# Substitutions in an antibody Fv against an IS110-like transposase

The target was a bacterial protein containing a transposase IS110-like N-terminal domain, and the sequence used may represent a single domain of it. The site was largely helical, with adjoining loops and several arginines.

Target sequence: MDMIRVGIDLAKNVFQVHGIDRSEKAVWRRKPRRSEWLEVLQQTVPLHAEIGMEACGSAHHWARRLQAFGYTVKLIAPQFVKPYVKSNKNDANDAEAICEAMSRPAMRFVAVKRSSSKMCRPFTASAQD

Starting Fv, heavy and light chains: VH: QVQLVQSGAEVKKPGSSVKVSCKASGGTFRRYVIHWVRQAPGQGLEWMGEIIPYQGDTDYNQRFKGRVTITADESTSTAYMELSSLRSEDTAVYYCARAVFTDHDEVIDIWGQGTLVTVSS VL: DIVMTQTPLSLSVTPGQPASISCRSSQSVLNAEGYDDLHWYLQKPGQSPQLLIYEASKRASGVPDRFSGSGSGTDFTLKISRVEAEDVGVYYCMQNHEDPVTFGQGTKLEIK

Structure prediction before any mutation:
């Protein structure tokens, strides 16, 4: 599988994954449960792919775990993901929005920290500009 | 049963460097975060830094930045801490420790036996 | 840096009696998922530190149930319901909420 970029939306019990190839074609969409998603990711995503998450909630914890597995992780502040969320407010659109946002040339990524107290805002329920 | 075994005690002169090794046995070395913590005689614990062995990613306590270098060798399951420009106040026991990930945190759960480094003229 | 302040710094306890150690952080160590990035360690005389309690209240494997942790945010407590001779040593709280990782000053527990 020729995957170069993966956007991950960290929900409470079910994660949403959106992976694309070099042609920007979606090649992997999954909703793994929290308990299994690292195994599924390690079996599917090559180490050279970039992984993006919104910089809120448990994103810093998961970024550090993925870094320990050898992955490159990019964190994006929520306000910079919001413009890419499509009109159908669901978790699949959030992961796709993260994947789109991480590709933008001037995107400023948040440094991975040990932890964070910043909570996520639900895009599907309370998205704001 | 994971164990961390450190190199033996060292006596050093001011201005020199020391490199302490920490060999892991058991478990999967690449999935650990390896920390280095020191304890001066009669004092508390002071975090020096950490490494994620798989990519060699390091993070240092700013108090030691410029003098401490942490490295890892996956092929031998060994982490190293090198402290340069030694001073007498660097006399301490140096510990390596591993952290594992829970669902919500990373937790230091196994410590090496410690390595006494004495800096004296 | 997050400053971790322990009280008392020294504690002398008659065997069989309870002990309580307080740890206060200079800022909240509660993460975005509602778990505290606070952990307790015991360093017995001549030994390396060992994990007792993680995430404020969870006992590490092999730790007797006479040890318990409580608190959230900035104020935390380690309790020993009945102190035994093997409990002597220095107790440290530690936060890994933000860099650098910091420890409390330690609380030395002795048997009188």
């Amino acid at each position: 599988m020729d995957m170069i970029r993966v956007g991950i939306d960290l929900a409470k019990n079910v994660f949403q994954v959106h992976g694309i190839d070099r042609s920007e074609k979606a090649v992997w969409r999954r909703k793994p449960r929290r308990s299994e998603w690292l195994e599924v990711l390690q079996q599917t995503v090559p180490l050279h792919a970039e992984i993006g998450m919104e910089a809120c909630g448990s994103a810093h914890h998961w970024a550090r775990r993925l870094q320990a597995f050898g992955y490159t992780v990019k964190l994006i502040a929520p306000q910079f993901v919001k413009p890419y969320v499509k009109s159908n407010k669901n978790d699949a659109n959030d992961a796709e929005a993260i994947c789109e946002a991480m590709s933008r040339p001037a995107m400023r990524f948040v440094a991975v920290k040990r932890s964070s107290s910043k909570m996520c805002r639900p895009f599907t329920a309370s998205a704001q500009d | 049963q994971v164990q961390l075994v450190q190199s033996g005690a060292e006596v050093k002169k001011p201005g020199s460097s020391v490199k302490v090794s920490c060999k892991a046995s058991g478990g999967t070395f690449r999935r650990y975060v390896i920390h280095w913590v020191r304890q001066a005689p009669g004092q508390g614990l002071e975090w020096m830094g950490e490494i994620i062995p798989y990519q060699g990613d390091t993070d240092y306590n700013q108090r030691f930045k410029g003098r401490v270098t942490i490295t890892a060798d996956e092929s031998t399951s060994t982490a190293y801490m090198e402290l340069s420009s030694l001073r007498s106040e660097d006399t301490a026991v140096y510990y390596c420790a591993r952290a594992v990930f829970t669902d919500h945190d990373e937790v230091i759960d196994i410590w090496g036996q410690g390595t006494l480094v004495t800096v004296s003229s | 840096d997050i400053v971790m302040t322990q009280t008392p710094l020294s504690l002398s306890v008659t065997p069989g009696q309870p002990a309580s150690i307080s740890c206060r952080s200079s800022q909240s160590v509660l993460n975005a998922e509602g778990y505290d990035d606070l952990h307790w360690y015991l360093q017995k005389p001549g030994q390396s530190p060992q994990l007792l309690i993680y995430e404020a209240s969870k006992r590490a494997s092999g730790v007797p149930d006479r040890f318990s942790g409580s608190g959230s945010g900035t104020d935390f407590t380690l309790k020993i319901s009945r102190v035994e001779a093997e409990d002597v040593g220095v107790y440290y709280c530690m936060q890994n909420h933000e860099d650098p990782v910091t420890f409390g000053q330690g609380t030395k527990l002795e048997i009188k």

The site included the target's helical stretch from His61 to Phe69, the loop residues Arg34, Gly57, Ser58, Gly70 and Tyr71, and another helical patch around Arg114. Binder residues are marked heavy or light below, and unmarked residues belong to the target. Numbering runs sequentially along each chain and follows no antibody scheme.

All structures and outcomes here were predicted by a model, and none was verified by measurement. Each mutant was made from the best design so far, called the reference, and compared with it.

## 1. Heavy p.Glu50Trp

Heavy Glu50, in CDR-H2, formed salt bridges with Arg64 and Arg114. If the binder took on tryptophan here, its engagement with the target would likely be severely impaired. The mutant could not be placed reliably on the target. A bulky neutral ring probably made a poor replacement for a carboxylate serving two arginines. The reference stood.

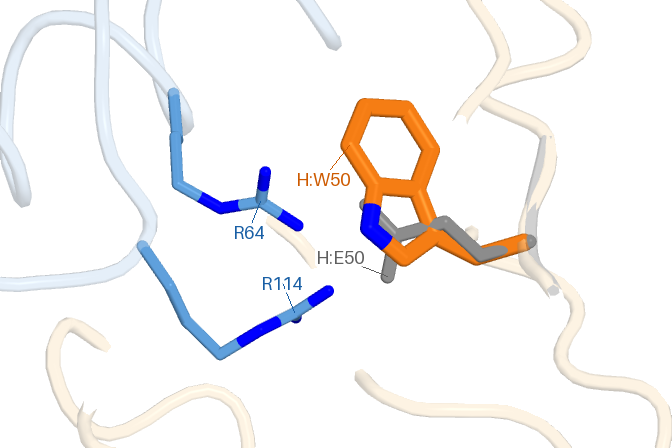
Heavy p.Glu50Trp overlaid on the reference pose, with the old side chain in gray, the new in orange, and target Arg64 and Arg114 in blue. Only one of the repeated predictions is pictured each time, with dashes for its possible hydrogen bonds; the text counts only contacts that most of the models share.

## 2. Heavy p.Phe101Leu

Heavy Phe101, in CDR-H3, rested against Arg64, Arg65 and Ala68. The leucine mutant, modelled in complex with the target, was seemingly a far weaker binder and was dropped. No dependable binding geometry emerged. Leucine kept the hydrophobic character but presumably lacked the broad, flat face that suits packing against arginine side chains.

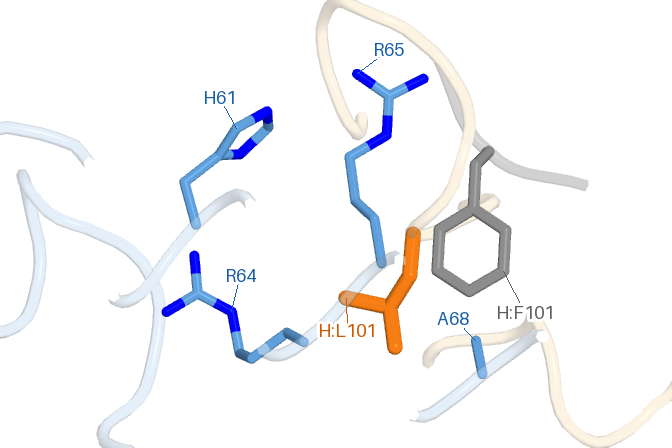
Heavy p.Phe101Leu with target His61, Arg64, Arg65 and Ala68.

## 3. Light p.Asn96Arg

Light Asn96, in CDR-L3, lay against Arg114. Bottom line on arginine here: much poorer predicted binding, and no change of reference. The arrangement of the complex became uncertain, so no new contacts could be assigned. A long cationic side chain may have both crowded and repelled Arg114.

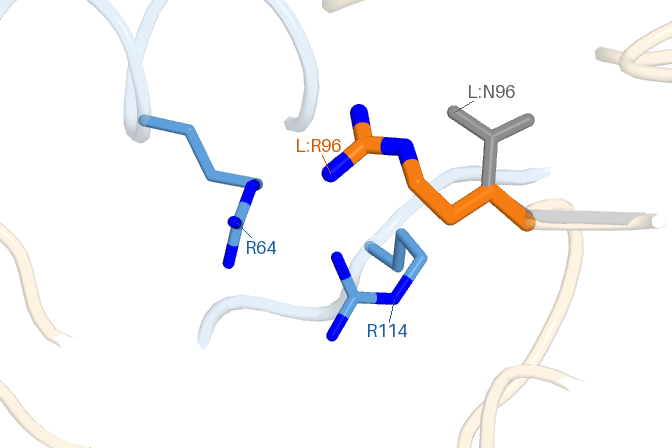
Light p.Asn96Arg overlaid on the reference pose, with target Arg64 and Arg114.

## 4. Light p.Glu33Asp

Light Glu33, in CDR-L1, made a salt bridge with Arg34 and both touched and hydrogen-bonded to Ser58. With aspartate in its place, engagement was predicted to be enhanced, and this mutant became the reference.

Light Asp33 kept the salt bridge and gave up Ser58, while heavy Arg31 gained a backbone-to-backbone hydrogen bond with Ala68. The shorter acid may have let the Fv settle differently against the helix while preserving the charge pair.

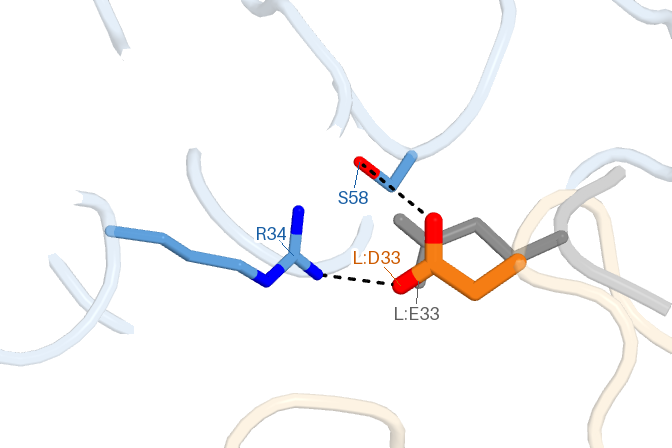
Light p.Glu33Asp with target Arg34 and Ser58.

## 5. Heavy p.Tyr54Thr

In the reference, heavy Tyr54 of CDR-H2 leaned on Gly70. Modelled with the target, the threonine mutant appeared to be a stronger binder, and it was carried forward.

Heavy Thr54 hydrogen-bonded to the backbone of Gln67 and Ala68 and fitted against Ala68 and Gly70. Heavy Arg30 also gained a hydrogen bond to the Phe69 backbone. Carbonyls at the end of a helix often lack partners, so a compact hydroxyl side chain plausibly suited this spot better than a large ring.

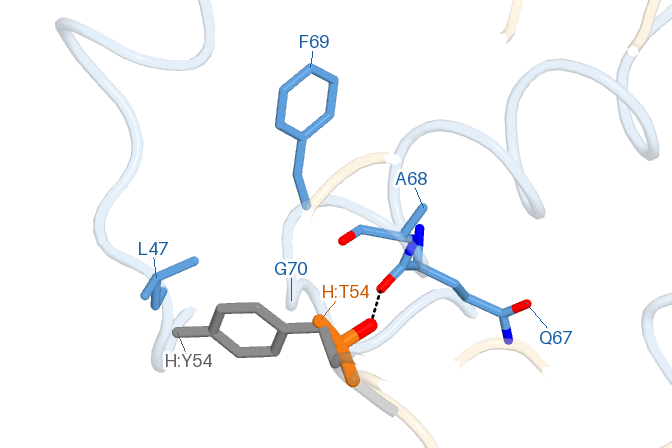
Heavy p.Tyr54Thr with target Leu47, Gln67, Ala68, Phe69 and Gly70.

## 6. Heavy p.Asp103Gly

Heavy Asp103, in CDR-H3, formed a salt bridge with Arg65 and used its backbone to hydrogen-bond with Arg34 and His61. The verdict on glycine: a large predicted loss of binding, so aspartate stayed.

Heavy Gly103 retained the backbone bonds, but the salt bridge disappeared, as did the backbone bonds from heavy Thr102 to His61 and Arg65. Removing an acid from these basic surroundings, together with greater loop flexibility, probably accounted for the loss.

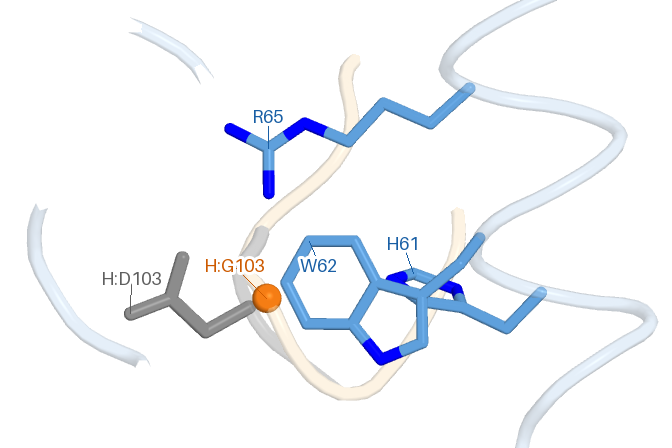
Heavy p.Asp103Gly with target His61, Trp62 and Arg65.

## 7. Heavy p.Gln55Asn

Heavy Gln55, in CDR-H2, hydrogen-bonded to the backbone of Gln67 and Tyr71 and lay along Gln67. If the binder took on asparagine, its engagement would likely be preserved. The reference was kept.

Heavy Asn55 only grazed Gln67. The shorter amide apparently fell out of hydrogen-bonding reach, which suggested that those bonds contributed little overall.

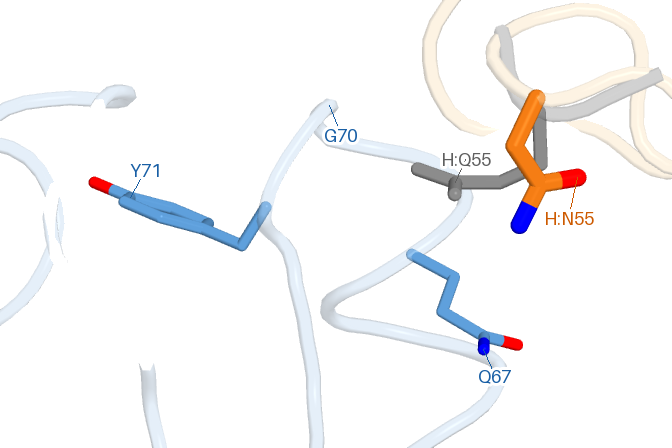
Heavy p.Gln55Asn with target Gln67, Gly70 and Tyr71.

## 8. Heavy p.Arg31Gly

Heavy Arg31, in CDR-H1, contacted Phe69 and shared a backbone-to-backbone hydrogen bond with Ala68. In the modelled complex, the glycine mutant was seemingly a stronger binder, and it became the reference.

Heavy Gly31 kept the bond to Ala68 but lost the Phe69 contact. Elsewhere, heavy Glu106 exchanged its salt bridge with Arg114 for packing, and the light Asn96 backbone gained a hydrogen bond to that arginine. Shedding a large positive side chain may have eased the fit against a basic site, though the contacts did not clearly explain the gain.

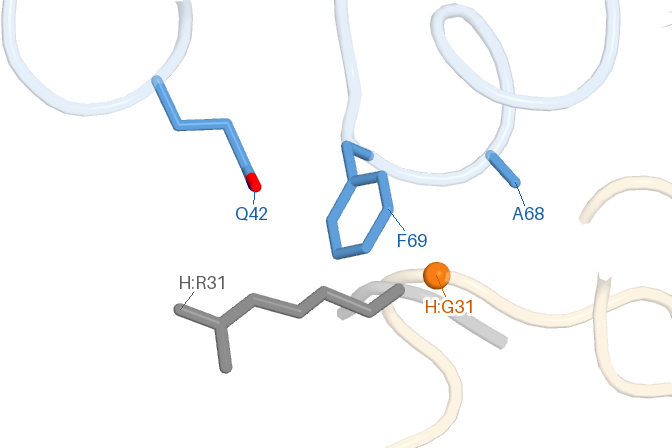
Heavy p.Arg31Gly with target Gln42, Ala68 and Phe69.

## 9. Heavy p.Asp103Glu

Heavy Asp103 now paired with Arg65, touched Trp62 and bonded to His61 through its backbone. Bottom line on glutamate: predicted binding essentially unaffected, with the reference retained.

Heavy Glu103 kept the His61 and Trp62 contacts but moved its salt bridge to Arg34, against which it also packed. Taken with the glycine mutant, this suggested that an acidic side chain mattered more than which arginine it reached.

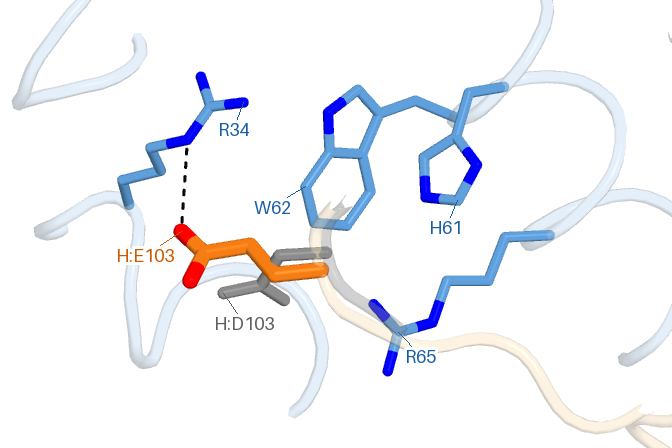
Heavy p.Asp103Glu with target Arg34, His61, Trp62 and Arg65.

## 10. Light p.Glu98His

Light Glu98, in CDR-L3, made only glancing contact with Ser115. With histidine substituted, engagement was expected to be preserved, and the reference stood.

Light His98 brushed Arg114 and Ser115, and heavy Asp59 gained a salt bridge with Arg114 that brought no evident benefit. The position seemed too peripheral for its charge to matter much.

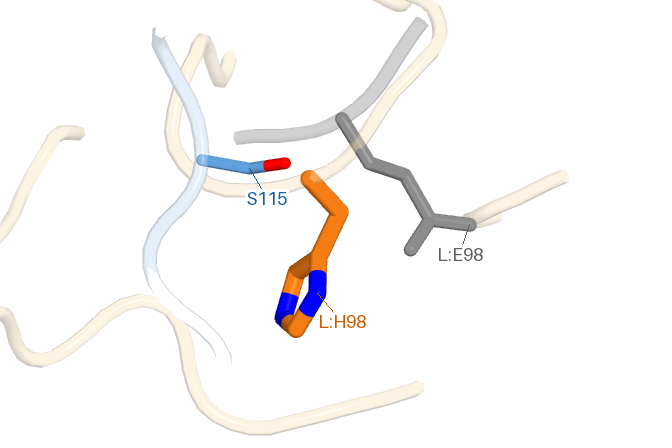
Light p.Glu98His with target Ser115.

## 11. Light p.His97Asn

Light His97, also in CDR-L3, scarcely reached Ser115 in the reference. The asparagine mutant, modelled on the target, seemed no different as a binder and was not adopted. Light Asn97 made the same faint contact, so neither side chain appeared to contribute much.

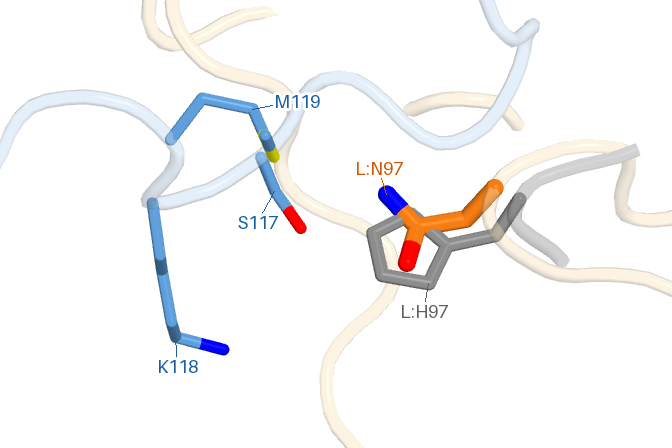
Light p.His97Asn with target Ser117, Lys118 and Met119.

## 12. Light p.Glu98Tyr

Light Glu98, still just skimming Ser115, was replaced by tyrosine. The upshot: predicted binding about the same, and the reference unchanged. Light Tyr98 made only marginal contact with Arg114. Like histidine, it apparently found little surface to settle against.

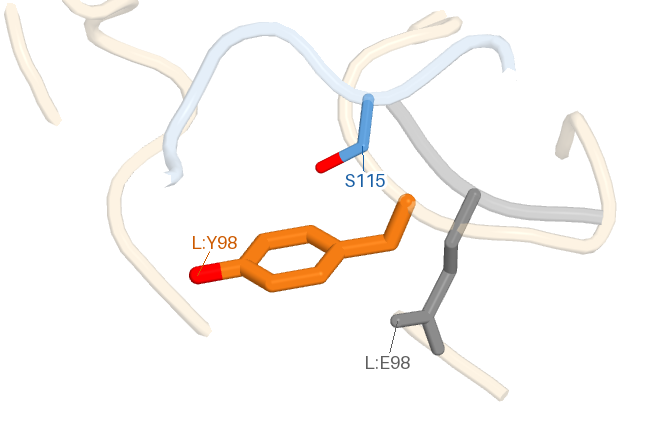
Light p.Glu98Tyr with target Ser115.

## 13. Light p.Gly34Pro

Light Gly34, in CDR-L1, had no consistent contact with the target. If the binder took on proline, its engagement would likely hold at about the same level. Glycine was retained.

Light Pro34 likewise found no lasting partner, and heavy Asp103 lost its backbone bond to His61. The loop seemed to tolerate a more rigid residue at a position outside the contact surface.

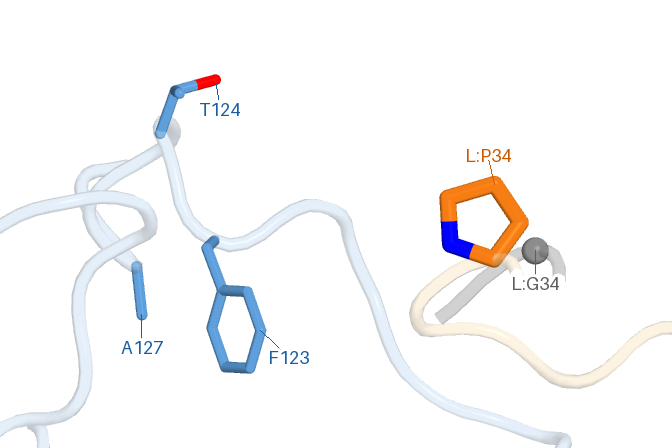
Light p.Gly34Pro with target Phe123, Thr124 and Ala127.

## 14. Heavy p.Glu50Lys

Heavy Glu50 still bridged Arg64 and Arg114. Modelled in the complex, the lysine mutant looked a far weaker binder and was set aside.

Heavy Lys50 lost both salt bridges and put a positive charge near Arg64, while heavy Ile52 lost its packing against that arginine. Since tryptophan had also fared badly, the likeliest reading was that this position needed a negative charge.

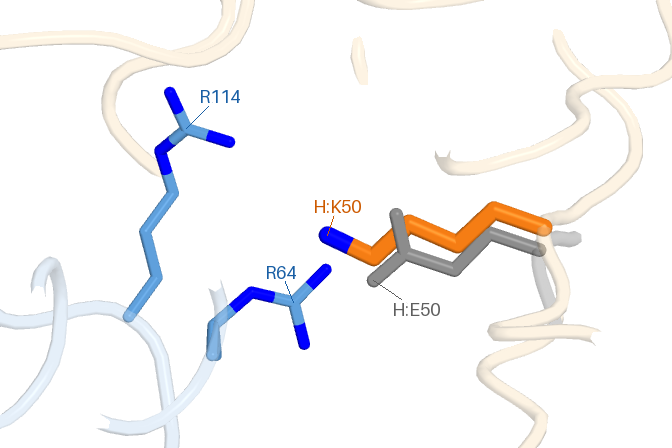
Heavy p.Glu50Lys with target Arg64 and Arg114.

## 15. Light p.Asp37Glu

Light Asp37, in CDR-L1, had hydrogen-bonded to Ser115 in the starting design but had no persistent target contact in the reference. Bottom line on glutamate: no appreciable change in predicted binding, so aspartate stayed. Light Glu37 formed no stable contact either, and its extra reach apparently offered nothing.

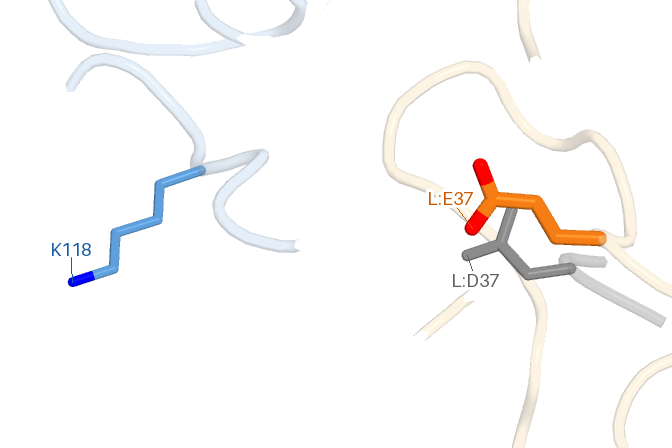
Light p.Asp37Glu with target Lys118.

## The resulting design

The best design carried light p.Glu33Asp, heavy p.Tyr54Thr and heavy p.Arg31Gly. It ranked far above the start in predicted binding, and its interface was modelled with confidence.

Final sequence: VH: QVQLVQSGAEVKKPGSSVKVSCKASGGTFRGYVIHWVRQAPGQGLEWMGEIIPTQGDTDYNQRFKGRVTITADESTSTAYMELSSLRSEDTAVYYCARAVFTDHDEVIDIWGQGTLVTVSS VL: DIVMTQTPLSLSVTPGQPASISCRSSQSVLNADGYDDLHWYLQKPGQSPQLLIYEASKRASGVPDRFSGSGSGTDFTLKISRVEAEDVGVYYCMQNHEDPVTFGQGTKLEIK

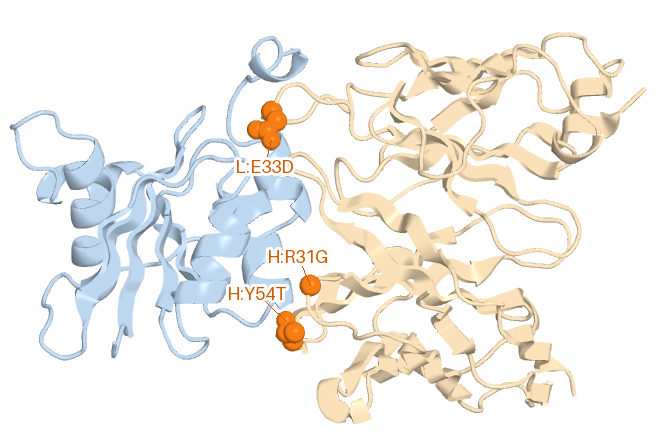
The whole final complex, with the target in pale blue, the binder in pale orange and the side chains that differ from the start as orange spheres.

## What the predictions favored

The predictions favored acids facing the target's arginines. Heavy Glu50 paired with Arg64 and Arg114, and heavy position 103 accepted either aspartate or glutamate. Heavy Glu106 and light Asp99 added salt bridges to Arg64 and Arg114, respectively, though neither was varied. At heavy position 101, an aromatic ring across Arg64, Arg65 and Ala68 was strongly preferred to leucine.

Near the end of the helix, smaller residues that bonded to the target backbone were favored: threonine at heavy 54 and glycine at heavy 31. The shorter acid was also preferred at light 33, although its bridge to Arg34 was not among the final contacts. Heavy 55 and light 34, 37, 97 and 98 tolerated the substitutions tried without gaining from them.

The predictions argued against placing positive charge beside Arg64 or Arg114, trading heavy Glu50 for neutral bulk, giving up the ring at heavy 101, or removing the acidic side chain at heavy 103.